Engineer: The target is a STAS/SEC14 domain-containing protein from Alteromonadaceae, and the binder is an antibody Fv facing a patch of its helices and loops.

Target: MVNKIPHGTYTLALQGQMVVCDYAGSFNLAGVEALIRDVLALTQHLPRWVLFQRPEPSAAVTFDAVEPMMNGYLAFQQAGCLAVAIVERSFFVHAGKPYRPAALTLEIRIKPDEDELLLWLQEQLHVK

Starting Fv, numbered sequentially along each chain: VH: EVTLKESGPALVKPTQTLTLTCTFSGFSLSTSGVGVGWIRQPPGKALEWLANILYKDLKLYNPSLKNRLTISKDTSKNQVVLTMTNMDPVDTATYYCARLTLQALDVWGQGTMVTVSS VL: DIQMTQSPSSLSASVGDRVTITCLASEDTIDYLAWYQQKPGKAPKLLIYAADTLESGVPSRFSGSGSGTDYTLTISSLQPEDFATYYCQQSAGLLLTFGGGTKVEIK

In silico complex, binder last:
């Protein structure tokens, strides 16, 4: 059993109905759980919101945290998350695909262009 | 008891595609938290990780070799297959498959020597 | 991608000696660090995982320590059967990287 101290660093900012998550380093299970918990706490009073993830190139996830991370998006969907955008800046941003829960219907969009993603997230909020 | 065994050609010509099969027993790739990795070792040199496949088909490749590698599984046959394109004499090595836990490569096959020469 | 620098590249020691091998990572591996033993002509064998956890069946003279970027394998009392090459390996970010190896020769 690897350690239970959360690893991975992040900051969260709420800009209207958009959560902006800047993150770096390797996330273990405890780190992913901490991040999920903090996002849900930040958005607990928002019926509709979007998530903008901006990794540093060092951002990664451990093998035991990949599936829990994907289950976190299902929790976000159930809490009012309409869409997730991820800047394509680290290797692991695509790693979750095999573990996508069947009930997860929100779109996760992964692109290198940060401005394109921002505009897309604003459109998701406008559509309803 | 967990065992793995590599099979494939001992000799490959430059530019050809290498296909290696890992046949294993004592575990299943449908089991959560388990995978198979491929590692090679040129004669007298260090170990080099090539690729992993984990349960639910999570596939990871060594970035320096990504364009040359494909990993796949046949869960019904307890097999994992690695292909490596455009072989070159520098790819001469012993190729190992190993069981991947979420923390380490805990059981290894005996390895198979692949020589790339004209 | 995390680079692993292992030292020394080789060493000679006598039976009964305490041997230490170090592994330096270019980034924090968050204890996702394993040690392997490889005897000539044989496949590697897992000794230690999670930086300090001894694999089942491995003699207690082997131990792992360290955190962050600095990790150490220690053999407390070298035995003749410990003649081998030792590798560290990190798995902190879905990519696996091995160190260059340390060849241990028995005098």
């Amino acid at each position: 059993m690897v350690n239970k101290i959360p690893h991975g660093t992040y900051t969260l900012a709420l800009q209207g109905q958009m959560v902006v998550c800047d993150y770096a380093g390797s996330f273990n299970l405890a780190g992913v759980e901490a991040l999920i918990r903090d996002v849900l706490a930040l958005t607990q009073h928002l019926p509709r919101w979007v998530l903008f993830q901006r990794p540093e190139p060092s951002a990664a996830v451990t093998f035991d945290a990949v599936e829990p991370m994907m289950n976190g998006y299902l929790a976000f969907q159930q809490a009012g998350c309409l869409a997730v955008a991820i800047v394509e800046r680290s290797f692991f941003v695509h790693a979750g695909k095999p573990y996508r829960p069947a009930a997860l219907t929100l779109e996760i969009r992964i692109k290198p262009d940060e401005d394109e993603l921002l505009l897309w997230l604003q459109e998701q909020l406008h559509v309803k | 008891e967990v065992t793995l065994k590599e099979s494939g050609p001992a000799l490959v010509k430059p530019t050809q595609t290498l296909t290696l099969t890992c046949t294993f027993s004592g575990f299943s790739l449908s089991t959560s938290g388990v995978g198979v990795g491929w590692i090679r070792q040129p004669p007298g040199k260090a170990l080099e990780w090539l690729a992993n496949i984990l349960y639910k088909d999570l596939k990871l490749y060594n970035p320096s070799l990504k364009n040359r590698l494909t990993i796949s599984k046949d869960t019904s046959k307890n097999q994992v297959v690695l292909t490596m394109t455009n072989m070159d004499p520098v790819d001469t090595a012993t190729y190992y498959c190993a069981r991947l836990t979420l923390q380490a490569l805990d059981v290894w096959g005996q390895g198979t020597m692949v020589t790339v020469s004209s | 991608d995390i680079q692993m620098t292992q030292s020394p590249s080789s060493l000679s020691a006598s039976v009964g000696d305490r041997v230490t091998i170090t592994c330096l990572a270019s980034e924090d591996t968050i204890d996702y660090l394993a040690w392997y033993q490889q005897k000539p002509g044989k496949a590697p064998k897992l000794l230690i995982y999670a930086a300090d956890t001894l694999e089942s069946g491995v003699p207690s003279r082997f131990s792992g320590s360290g955190s962050g970027t600095d990790y150490t394998l220690t053999i407390s009392s070298l035995q003749p059967e410990d003649f081998a090459t030792y590798y560290c390996q990190q798995s902190a970010g879905l990519l696996l990287t091995f160190g260059g190896g340390t060849k241990v020769e028995i005098k």

What does the site look like?

Analyst: All structures and binding outcomes here are predictions, with no measured affinities behind them. Target F63 sits among leucines: VH L54, L60, L100 and L102, and VL L94 and L96. CDR-H2 meets target E67 and Y99, while CDR-L1 reaches target H7, S26, T62 and D64. This Fv is our initial parent sequence.

Engineer: What do VH Y61F and VL A92G do?

Analyst: Predicted binding is about the same, so the parent sequence stays. VH 61 loses only a glancing contact with target F91. VL 92, in CDR-L3, keeps its backbone hydrogen bond to target S26, which needs no side chain.

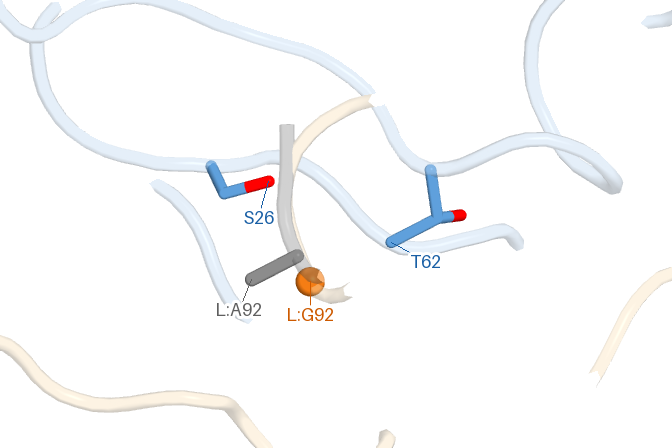
VL A92G beside target S26 and T62, with old side chains gray, new ones orange and target residues blue. The close-ups each come from a single predicted structure, whose polar contacts are dashed; some don't hold up in repeat predictions, and the text doesn't count them.

Engineer: And VH K56V with VL D28L, Y32H and A92T?

Analyst: That design is predicted to bind far worse. Valine cannot make the salt bridge from VH K56 to target E67, and histidine may miss VL Y32's hydrogen bonds to target T62 and D64. Without a reliable pose, the cause stays uncertain.

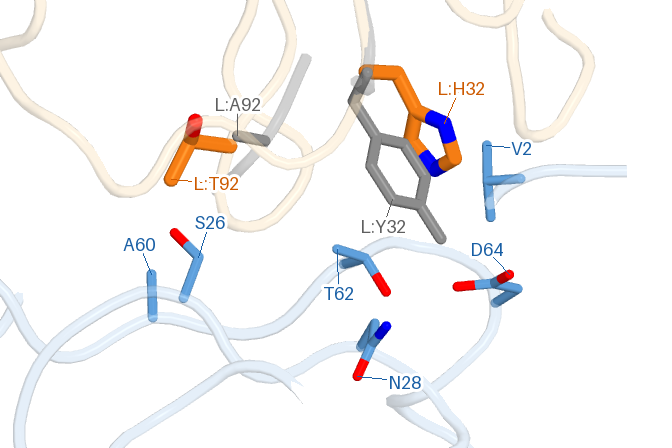
VL Y32H and A92T laid onto the parent's pose, near target S26, T62 and D64.

Engineer: How about VL I30S and A92Q?

Analyst: Predicted binding is worse. Serine offers less surface where VL I30 rests against target H7 and S26, and glutamine adds bulk nearby, but the placement is too uncertain to confirm either explanation.

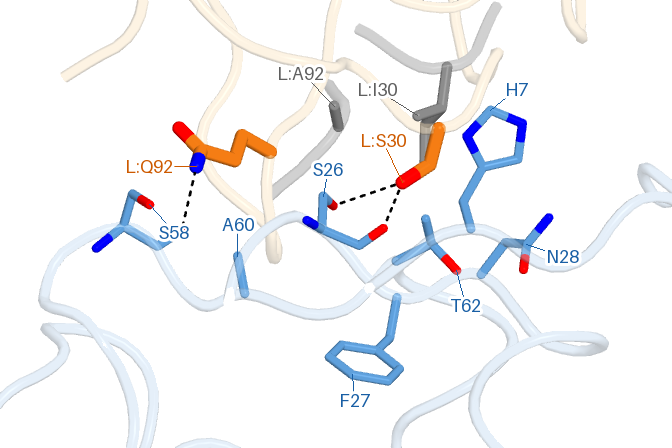
VL I30S and A92Q near target H7, S26 and N28.

Engineer: What about VH L58F with VL G93N?

Analyst: It is predicted to bind far better and becomes the parent sequence. In CDR-H2, F58 keeps leucine's contacts with target A95, P98 and Y99 and also reaches F63 and V66. VL N93 now lies against target F92. Fuller coverage of this hydrophobic surface plausibly outweighs the loss of VH K56's salt bridge, though neither mutation is isolated.

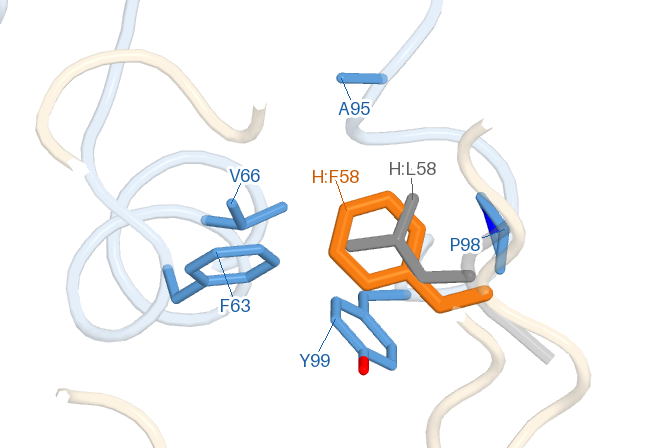
VH L58F among target F63, V66, A95, P98 and Y99.

Engineer: And VL E27T with N93I?

Analyst: This pair is predicted to bind far worse. VL 27 gives up a faint contact with target S58, while I93 keeps target F92 and adds A60. The contacts don't explain so large a drop.

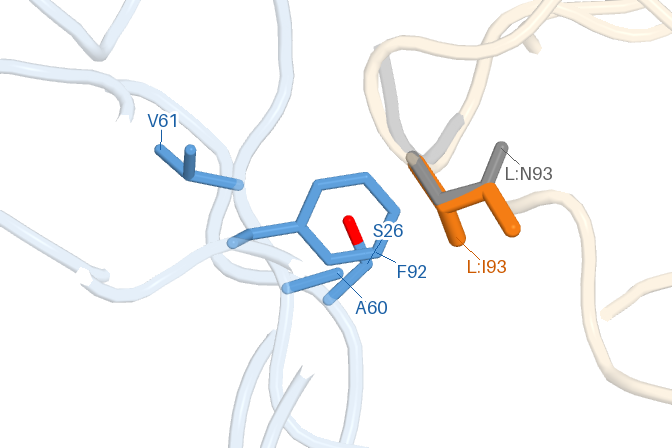
VL N93I near target A60 and F92.

Engineer: What happens with VH L100F and VL L96K?

Analyst: Predicted binding hardly moves, and neither is kept. VH 100, in CDR-H3, still meets target F63, and VL 96 still only grazes it. Some contacts disappear elsewhere, including VL Y32's hydrogen bond to target T62, at no evident net cost.

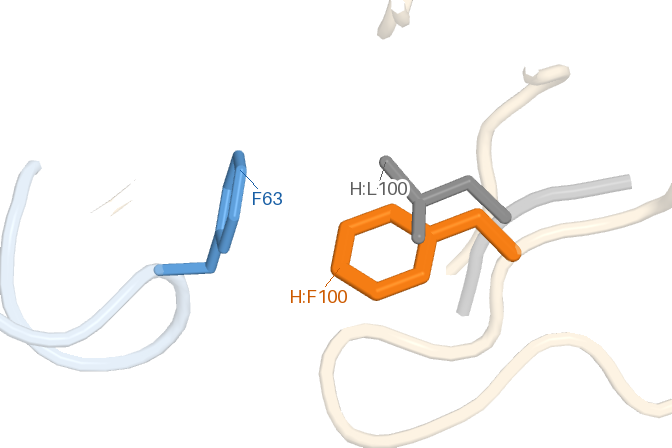
VH L100F beside target F63.

Engineer: And VH N52H with VL L96F?

Analyst: The design is predicted to bind worse. Both positions go from brushing target F63 to pressing against it, and VH K56 regains its salt bridge. The decline is unexplained, a reminder that added contact need not help.

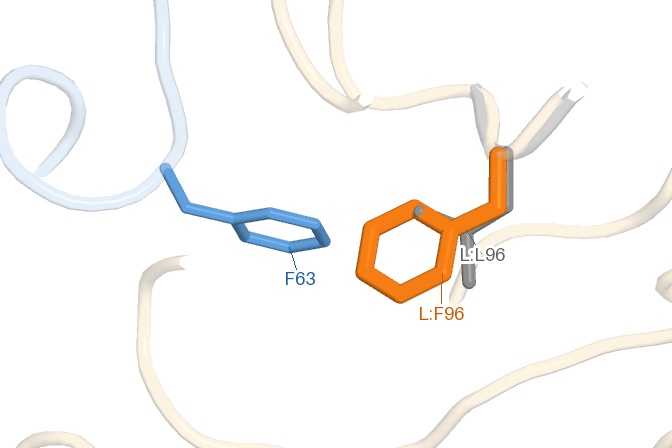
VL L96F beside target F63.

Engineer: How do VH L54V and VL Y32N fare?

Analyst: Far worse in predicted binding, with no dependable pose. Both side chains shrink, possibly loosening VH 54's hold on target F63 and VL 32's on target T62 and D64. Their effects can't be separated.

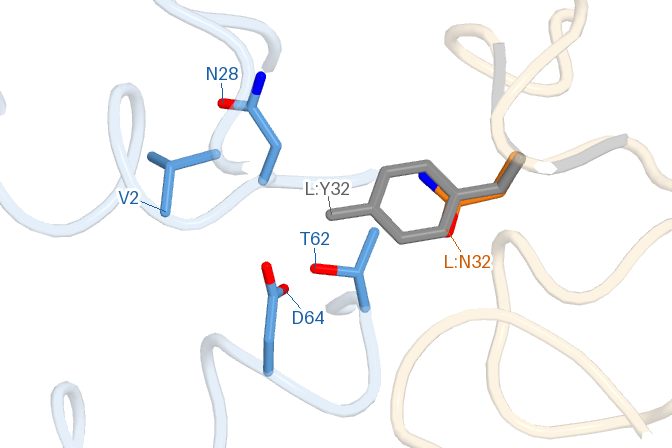
VL Y32N near target V2, T62 and D64.

Engineer: What about VH L100I with VL S91M?

Analyst: Binding is predicted to be similar, so the parent sequence stands. VL M91 touches target F63 more fully than serine does, without apparent benefit. VH 100 reaches that ring as leucine, phenylalanine or isoleucine, suggesting it tolerates several hydrophobic shapes.

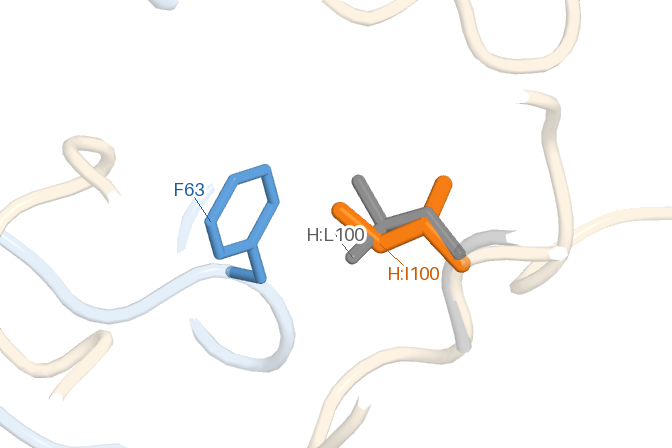
VH L100I beside target F63.

Engineer: And VH S30D with Y55R?

Analyst: This design is predicted to bind better, and both mutations carry forward. At VH 55, arginine replaces tyrosine's hydrogen bond to target E67 with a salt bridge, while preserving the packing and backbone hydrogen bond with target Y99. Charge pairing is the likelier cause, since VH 30, in CDR-H1, has no lasting target contact either way.

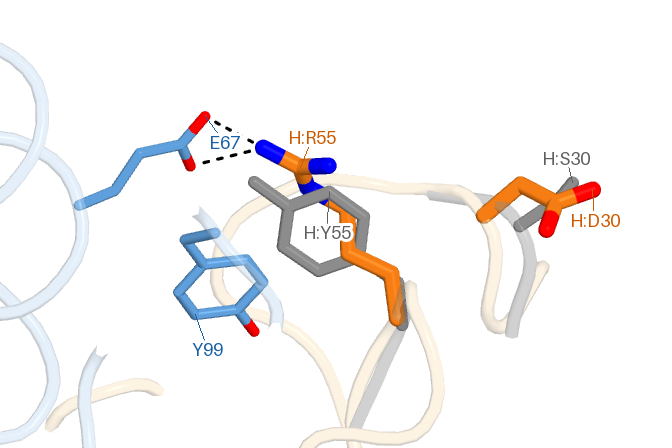
VH Y55R and S30D with target E67 and Y99.

Engineer: What about VH S32K and G33N with VL Y32E and S91G?

Analyst: Together they are predicted to bind better, giving a new parent sequence. VL E32 still touches target T62 but gives up tyrosine's hydrogen bonds and its contact with target V2 and D64. VH N33 picks up D64, while VH K32 and VL G91 make only marginal contact.

Elsewhere, VH L102 leaves target F63, VH Q103 meets target T62 and hydrogen-bonds to the F63 backbone, and VH K56 recovers its salt bridge. The smaller VL residues may let CDR-H3 settle differently, but no single mutation can take the credit.

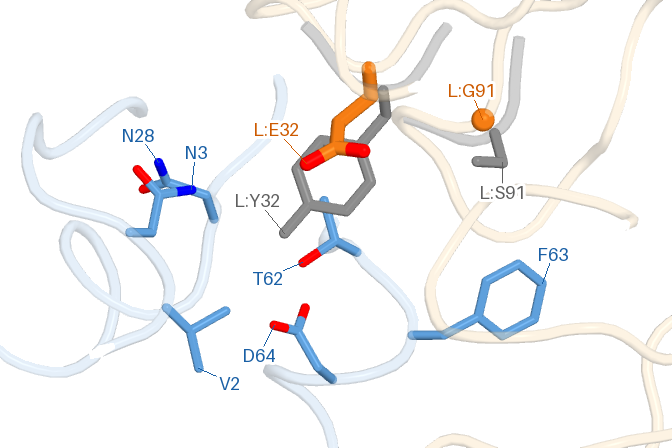
VL Y32E and S91G near target T62, F63 and D64.

Engineer: And VH L54Y with VL A92V?

Analyst: Predicted binding is far worse. VH Y54 still meets target F63, but VL 92 loses its backbone hydrogen bond to target S26. VH N33, K56 and L60 lose their interactions with target D64, E67 and F63, respectively. The extra bulk may shift the interface.

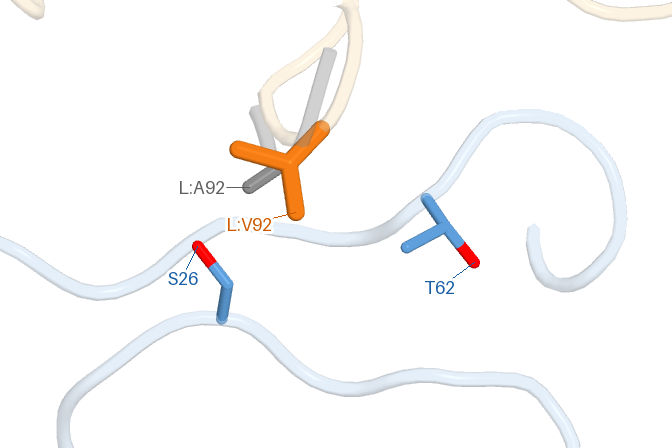
VL A92V beside target S26 and T62.

Engineer: What do VH R55A and VL I30L do?

Analyst: They give a design predicted to bind far worse. Alanine forfeits the salt bridge to target E67 and most of the interaction with Y99, a likely cost. VL L30 adds target F27, but VH Q103 loses its hydrogen bond, and both it and VL E32 leave target T62.

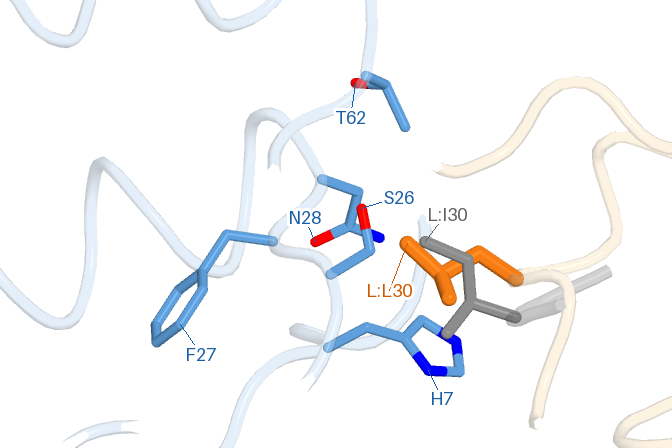
VL I30L near target H7, S26, F27 and N28.

Engineer: How about VH Q103V with VL I30Q?

Analyst: It is predicted to bind far worse. Valine still touches target F63 but has no amide to hydrogen-bond with its backbone, and it loses T62. VL Q30 trades contact with target N28 for a hydrogen bond to the S26 backbone. VH K56's salt bridge and R55's packing against target Y99 also go, suggesting a wider disturbance.

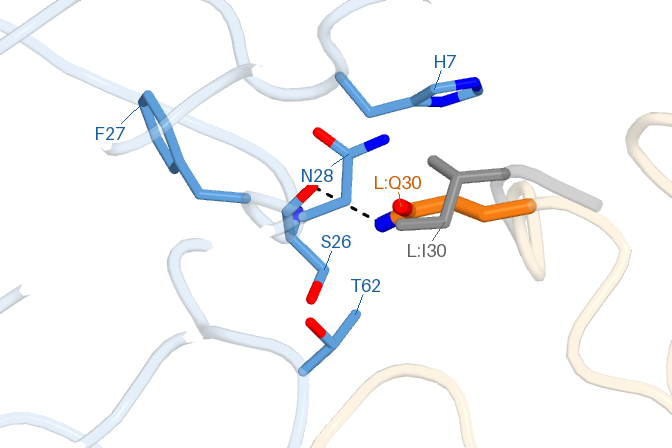
VL I30Q near target H7, S26 and N28.

Engineer: And VH K32V and R55F with VL G91P and A92S?

Analyst: Binding is predicted to be far worse, and no trustworthy pose emerges. Phenylalanine lacks arginine's charge for target E67, and proline could distort CDR-L3, but both explanations are inferences.

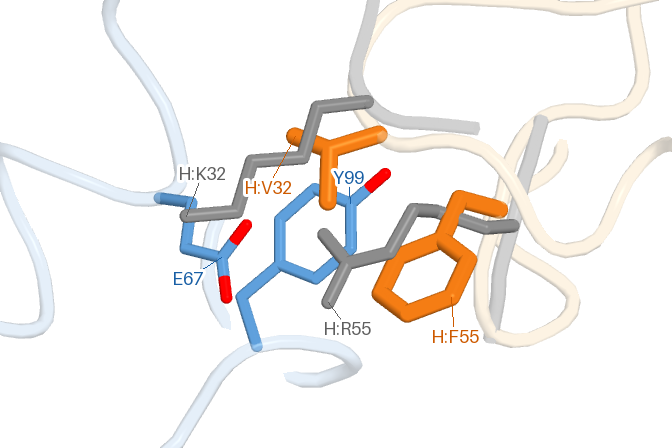
VH R55F and K32V laid onto the parent's pose, with target E67 and Y99.

Engineer: What about VH R55K and L60I?

Analyst: Predicted binding is essentially unchanged, and the parent sequence stays. Lysine reproduces arginine's interactions with target E67 and Y99, suggesting that either long, positive side chain serves. VH I60 only skims target F63, where leucine sits against it.

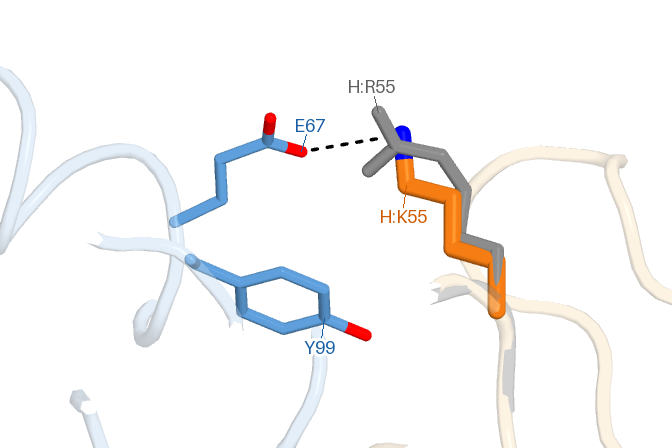
VH R55K with target E67 and Y99.

Engineer: Which design comes out best overall?

Analyst: The one carrying VH S30D, S32K, G33N, Y55R and L58F with VL Y32E, S91G and G93N. It is predicted to bind far better than the starting Fv, with a confidently modelled interface.

Its sequence: VH: EVTLKESGPALVKPTQTLTLTCTFSGFSLDTKNVGVGWIRQPPGKALEWLANILRKDFKLYNPSLKNRLTISKDTSKNQVVLTMTNMDPVDTATYYCARLTLQALDVWGQGTMVTVSS VL: DIQMTQSPSSLSASVGDRVTITCLASEDTIDELAWYQQKPGKAPKLLIYAADTLESGVPSRFSGSGSGTDYTLTISSLQPEDFATYYCQQGANLLLTFGGGTKVEIK

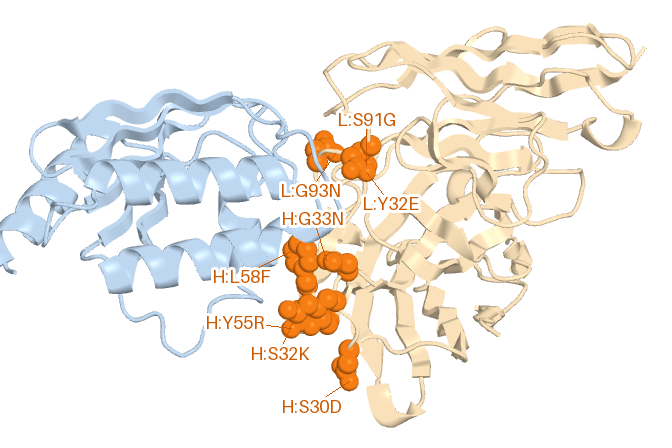
The final complex, with the target pale blue, the binder pale orange and side chains that differ from the start as orange spheres.

Engineer: So what does this target want from a binder?

Analyst: The predictions favor hydrophobic side chains around target F63, from VH L54, L60 and L100 and VL L94, with some latitude at VH 60 and 100. They favor phenylalanine at VH 58 against target V66, A95, P98 and Y99, and VL N93 and L95 beside target F92.

Around that core, they favor positive residues at VH 55 and 56 for target E67, glutamine at VH 103 for the target F63 backbone, and VH N33 with VL E32 near target D64 and T62. Near target S26, they favor isoleucine at VL 30 and alanine or glycine at VL 92.

They disfavor alanine or phenylalanine at VH 55, valine at VH 103, replacing VH L54 with valine or tyrosine, enlarging VL 92, and isoleucine at VL 93. Each warning comes from mutations made in combination, so the blame on any one remains tentative.